Mutating a nanobody against an HPt domain-containing protein

The target is an HPt domain-containing protein from Pseudomonadota: MDEILVDWDEFRATRTQLGAAFVRILGYFREDGTKSVAAIEEAMRARDPRGLVMPAHTLKSEARQFGGEKLGALAEDIEMFARHCVESQTSPDEYLPRVVALRPLFEQTLAALEREANPLVQRRPATFGRAVGY

The starting nanobody, numbered sequentially along its chain: QVQLQESGGGLVQPGGSLRLSCAASGRISGIDTSSWFRQAPGKEREFVATADSLGGVTFYADSVQGRFTVSRDNAKNTVYLQMNSLKPEDTAVYYCAIDDLSSRRELYRYWGQGTQVTVSS

Co-folded model of the target and the binder:
Amino acid sequence: MDEILVDWDEFRATRTQLGAAFVRILGYFREDGTKSVAAIEEAMRARDPRGLVMPAHTLKSEARQFGGEKLGALAEDIEMFARHCVESQTSPDEYLPRVVALRPLFEQTLAALEREANPLVQRRPATFGRAVGY
Amino acid sequence: QVQLQESGGGLVQPGGSLRLSCAASGRISGIDTSSWFRQAPGKEREFVATADSLGGVTFYADSVQGRFTVSRDNAKNTVYLQMNSLKPEDTAVYYCAIDDLSSRRELYRYWGQGTQVTVSS
């Protein structure tokens, strides 16, 4: 079963919950997600399954906060596989193809989220602020 | 339905080069990952190289790092494996495979039939 790219009901629920802070927190997801993807790639180049766990876990949770279901599922699968490799002391090489797909999927997901958040192209603009700069 | 066909294999002397091609017939919607695997007689199939759909992220097996380069030509729907400084240990059937992310459990949906590479004097 294929996950959808974005669950827009979840996206809208998060936008309502965050109110004026929504756009700012989406901007922090861009920054944090970029770092998580790079950390996953670095850990995989080092064949370090322990190094995959936390960035994959973080990316999973943050993606799902915005309704990024396919990205969240891929990050979850990387996390679960990495935990297995640590426990079994096995090479993570089997998951190289999924790690390679992570960056383009992150970029596709983020572009979709940011397009929907951008009031310039919408008929009913969403009002946003920044939360993290408190 | 996507079908993959490898080409470019053959007999080559040690130190030589070959370029393998993997042509895909049909379209894969969305993001995919293209990979090369190889299998020598009596051995398990092993990973060789992989690239994302944009060709920006690549990974290589340690045994081929620095000698092999994977690339994509999306206009031709083709993936390449440039193999330089070939060694007898590189002798194998080479397979291309594509993972279209359609299944969380099955990593590769599409496989070619393979092309033989033989490195011998």

All structures and binding effects described here come from computer prediction, not from laboratory measurement.

1. Q: What happens with R to Y at position 104, in the nanobody's CDR3? A: Predicted affinity falls. R104 forms salt bridges with the target's E3, E76 and D77. Tyrosine still rests against target A73 and D77 and reaches M1, but it has no positive charge to offer this acidic patch, which probably explains the loss. The starting sequence remains the working design.

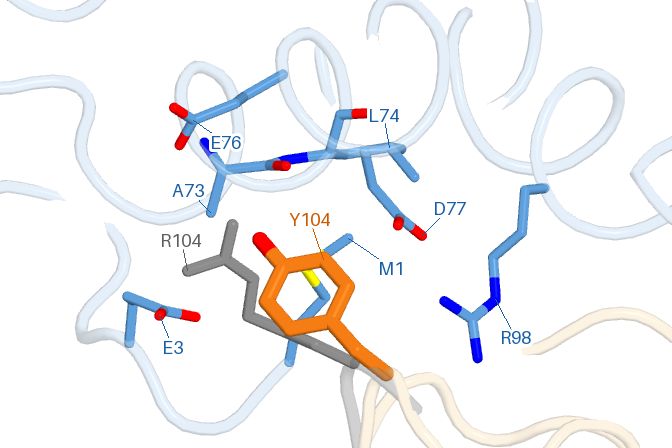
R to Y at position 104 near target E3, E76 and D77, with the old side chain gray, the new one orange and target residues blue. The close-ups each come from a single predicted structure, whose polar contacts are dashed; the text counts only contacts that most of the models share.

2. Q: How about L to F at position 101, also in CDR3? A: Predicted binding is weaker, and L101 stays. The leucine lies against target R98 and A101. The variant cannot be placed on the target with confidence, so there are no new contacts to explain the result.

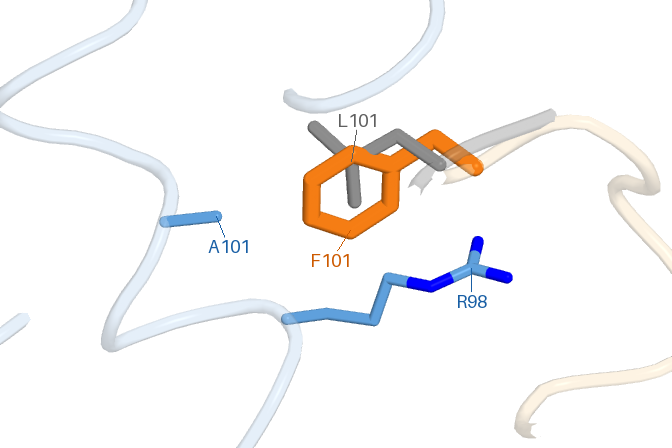
L to F at position 101, beside target R98 and A101.

3. Q: What comes of V to D at position 57 in CDR2, with S to L at position 102 in CDR3? A: The pair is expected to reduce affinity sharply and is dropped. V57 touches target V100 and R103, while S102 only grazes the target's M1 and D2. No reliable complex emerges. A charge beside the nonpolar V100 could be costly, but either mutation may be responsible.

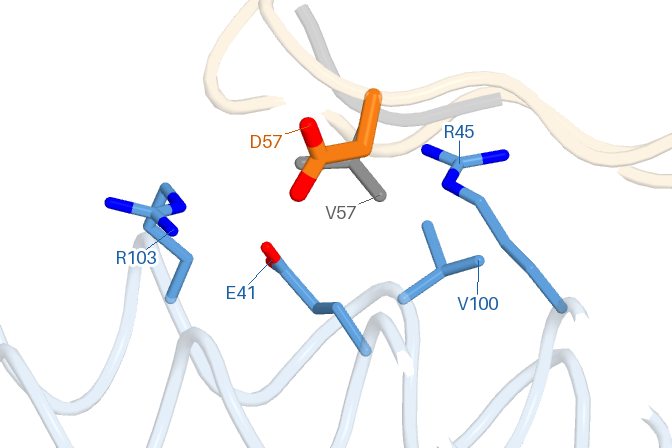
V to D at position 57, overlaid on the earlier pose near target V100 and R103.

4. Q: And F to D at position 59 in CDR2, with S to W at position 103 in CDR3? A: Predicted affinity falls steeply, so neither is kept. F59 covers a largely nonpolar patch made of target M44, R45, L96, V99 and V100, and the backbone of S103 hydrogen bonds to target R98. The variant's binding mode is uncertain. Aspartate seems a poor match for that patch, though the bulky tryptophan may also interfere.

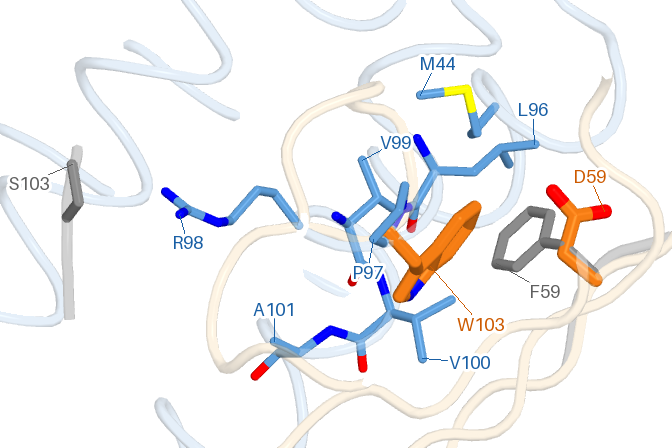
F to D at position 59 and S to W at position 103, overlaid on the earlier pose near target M44, L96, R98 and V100.

5. Q: What does T to P at position 58, in CDR2, do? A: Predicted binding is much weaker, and T58 stays. Its backbone hydrogen bonds to target R45, whereas the variant has no dependable placement. Proline lacks a backbone NH and restricts the chain's shape, so it may distort the strand carrying V57 and F59.

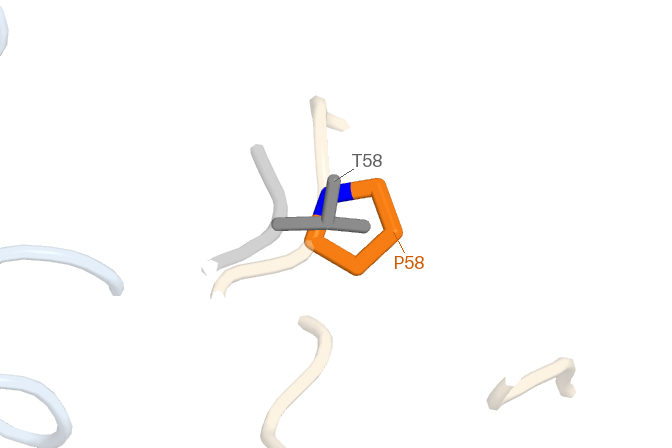
T to P at position 58, with no target residue near enough to draw.

6. Q: What about Y to F at position 108, in CDR3? A: Predicted affinity rises, and this variant becomes the working design. Both rings lie against target P97. The nanobody's F47 and T50 now touch that proline too, while its T33 trades packing on P97 for target A101. Removing the hydroxyl may let the nanobody settle more snugly around this nonpolar spot.

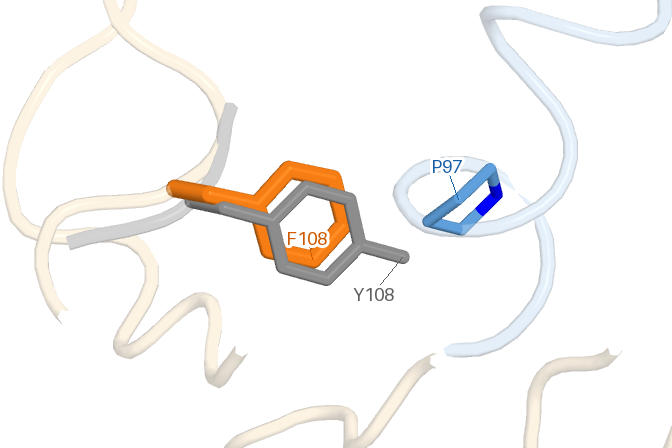
Y to F at position 108, next to target P97.

7. Q: How does CDR2 respond to V to T at position 57 plus F to L at position 59? A: Predicted affinity falls a long way, and both are discarded. V57 meets target V100 and R103, and F59 spans target E41, M44, R45, L96, V99 and V100. The model finds no convincing arrangement for the variant. Threonine adds polarity and leucine offers less surface, so either could loosen the fit around V100.

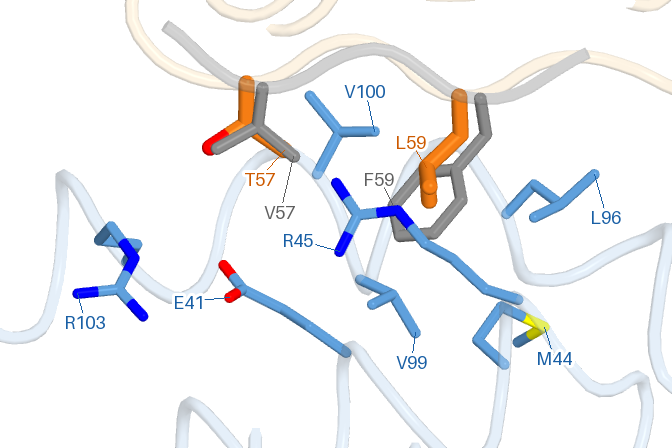
V to T at position 57 and F to L at position 59, near target M44, L96, V100 and R103.

8. Q: With F108 in place, what does L to F at position 101 do? A: It is expected to reduce affinity greatly, so the leucine is retained. L101 contacts target R98 and A101, and its backbone hydrogen bonds to that of target M1. The variant's position is again unresolved. Perhaps the ring lacks room in this binding orientation.

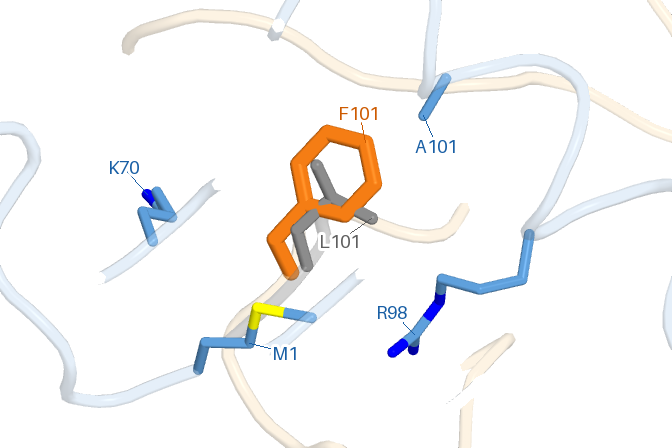
L to F at position 101, overlaid on the earlier pose near target M1, R98 and A101.

9. Q: What follows from D to T at position 52, in CDR2? A: Predicted binding is stronger, making this the working design. D52 sits against target V100 and P104 with no salt bridge to the target, while T52 meets V100 and A101. A small, neutral side chain plausibly suits this nonpolar helix surface better. The whole nanobody also shifts: its I31 leaves target P104 and Q108 for M1, I4 and K70, and its T33 loses a hydrogen bond to the backbone of target P97.

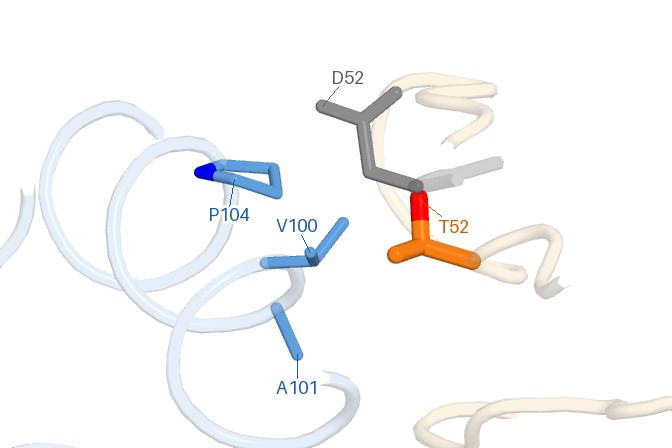
D to T at position 52, near target V100, A101 and P104.

10. Q: What about L to I at position 54 in CDR2, together with L to F at position 101? A: The combination is expected to enhance affinity, and both mutations enter the working design. L54 touches target L105 and Q108, and I54 adds L5 and P104. L101 by now touches only target R98, whereas F101 also reaches L74 and A101. Both gain nonpolar contact, although the nanobody's I31 lets go of target M1, I4 and K70. The earlier shift may have made room for the ring, but neither mutation can be credited separately.

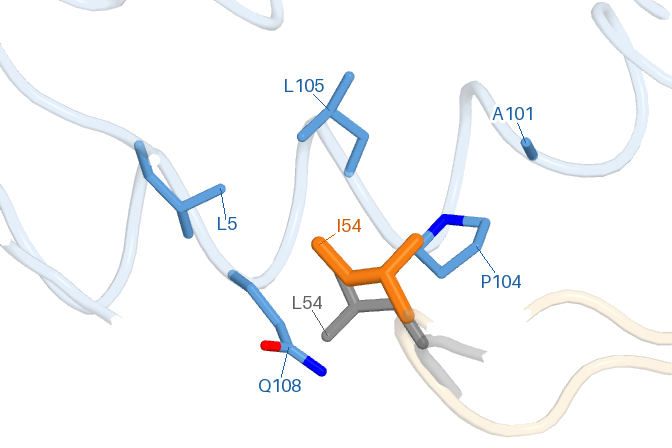
L to I at position 54, near target L5, P104, L105 and Q108.

11. Q: What is the effect of G to S at position 30, in CDR1? A: Predicted affinity is essentially unchanged, and G30 stays. The glycine just brushes target I4, and serine makes no lasting contact. The nanobody's D32 gains a salt bridge with target K70, while its I31 and V57 lose target L105 and V100, respectively. These and other changes may cancel out.

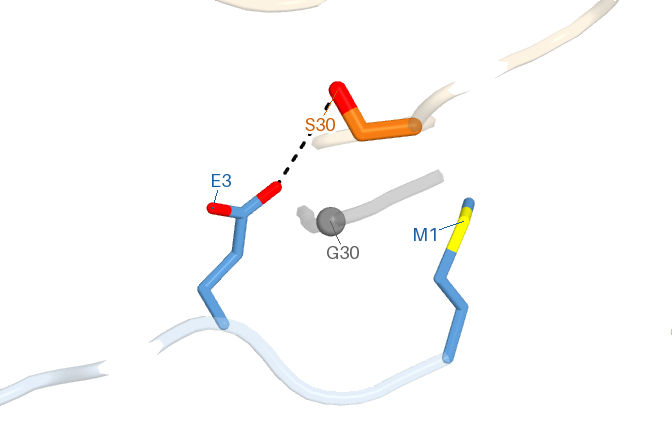
G to S at position 30 near target M1 and E3, with the previous nanobody overlaid on the new pose.

12. Q: How does T to M at position 52 fare? A: Predicted binding is far weaker, so threonine remains. T52 contacts target V100 and A101, while methionine keeps A101 but swaps V100 for P104. Its nanobody neighbors suffer too: I54 loses target P104 and V57 loses V100. The longer side chain probably crowds them, suggesting that size matters here as well as neutrality.

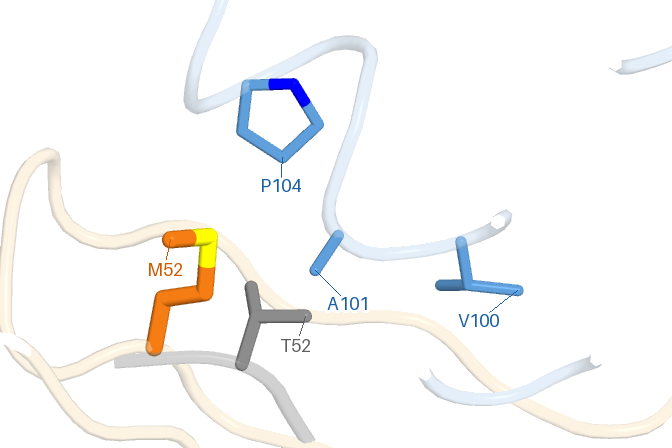
T to M at position 52, beside target V100, A101 and P104.

13. Q: And T to D at position 50, in CDR2? A: Predicted affinity falls dramatically, and the mutation is set aside. T50 rests on target V100, but the variant yields no trustworthy complex. A likely reason is the cost of shielding a carboxylate from water against a nonpolar surface.

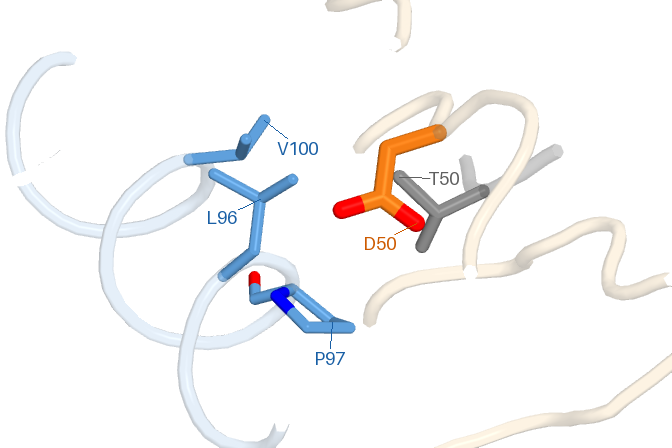
T to D at position 50, near target L96, P97 and V100.

14. Q: What happens with I to L at position 54, plus S to V at position 102? A: This variant is expected to reduce affinity and is not adopted. Leucine keeps target L105 and Q108 and picks up M1, but gives up L5 and P104. Serine and valine at 102 both merely skim target R98. The contacts point toward a better fit for isoleucine at 54, though the valine could also contribute.

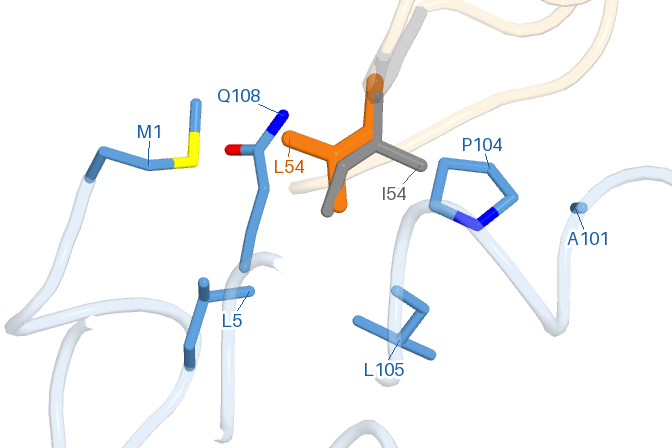
I to L at position 54, among target M1, L5, P104, L105 and Q108.

15. Q: What about L to V at position 107 and F to I at position 108, both in CDR3? A: Predicted binding is weaker, leaving the working design as it is. V107 keeps target Y95 and R98 and adds a backbone hydrogen bond to R98, but loses E94. I108 no longer reaches target P97, and the nanobody's R104 and F59 also lose packing. The smaller side chains seem to fill this area less well, despite a new salt bridge from framework R45 to target E94.

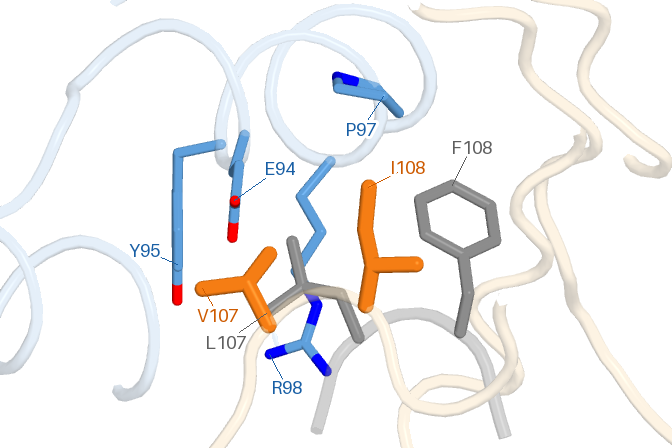
L to V at position 107 and F to I at position 108, near target E94, Y95, P97 and R98.

16. Q: What results from R to Y at position 104 with R to L at position 105, in CDR3? A: Predicted affinity falls, and both arginines stay. Y104 preserves contact with target D77 and M80 and a backbone hydrogen bond to Y95, and adds F81, but the salt bridge to D77 is gone. L105 settles against target F81 and H84, where R105 made little contact. The lost charge pairing probably outweighs the added packing, in line with variant 1.

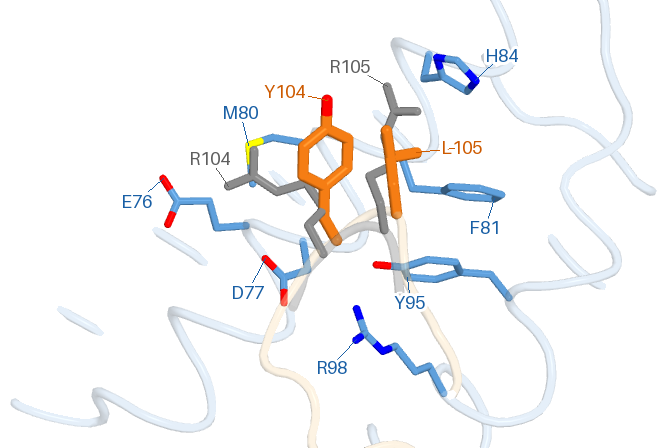
R to Y at position 104 and R to L at position 105, near target D77, M80, F81 and H84.

17. Q: What does V to I at position 57 do? A: It is expected to reduce affinity substantially, so V57 is kept. Both side chains touch target V100 and P104, and the contacts do not explain the difference.

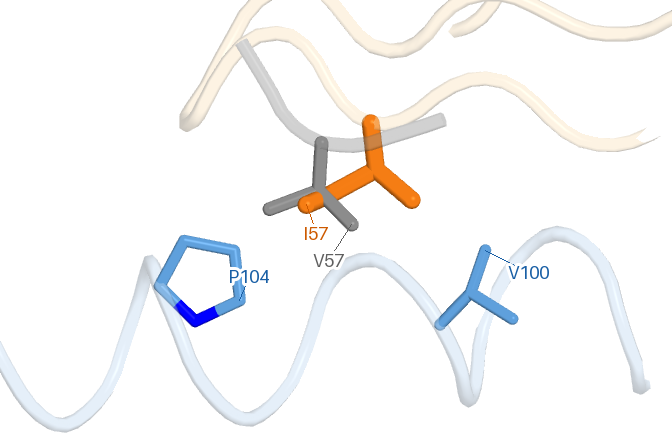
V to I at position 57, beside target V100 and P104.

The best design overall is variant 10, which carries D to T at position 52, L to I at position 54, L to F at position 101 and Y to F at position 108. Its interface is modelled with confidence, and its predicted binding is far stronger than the starting nanobody's.

The final sequence: QVQLQESGGGLVQPGGSLRLSCAASGRISGIDTSSWFRQAPGKEREFVATATSIGGVTFYADSVQGRFTVSRDNAKNTVYLQMNSLKPEDTAVYYCAIDDFSSRRELFRYWGQGTQVTVSS

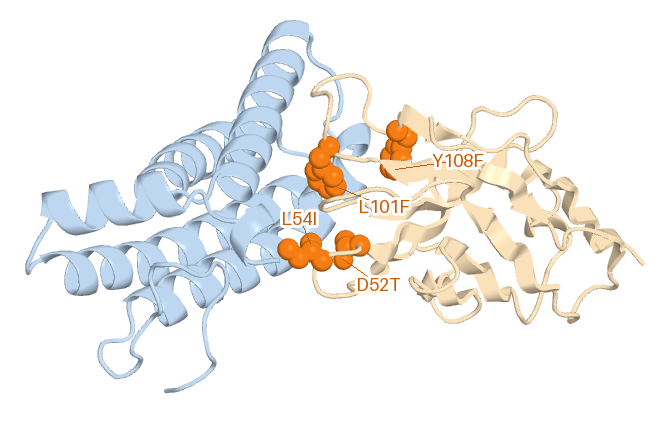
The final complex, with the target pale blue, the nanobody pale orange and the mutated side chains as orange spheres.

So what does this target want? The predictions favor close-fitting, uncharged side chains along its helical surface from L96 to L105. In the nanobody, that means compact threonines at 50 and 52, valine at 57 and a broad phenylalanine at 59, all around target V100, with F47 and F108 against target P97. They also favor I54, reaching target L5, P104 and L105, together with F101, reaching target L74 and A101, although that ring is only tolerated once T52 and I54 are present.

Charge is favored where it has a partner. The nanobody's R104 pairs with target D77, and its D99, never mutated here, pairs with target R98, which also contacts the binder's F101, S103 and L107. The predictions argue against acidic residues facing target V100, extra bulk at nanobody positions 52 or 57, proline at 58, shrinking 107 and 108 together, and trading the charge at 104 for an aromatic ring.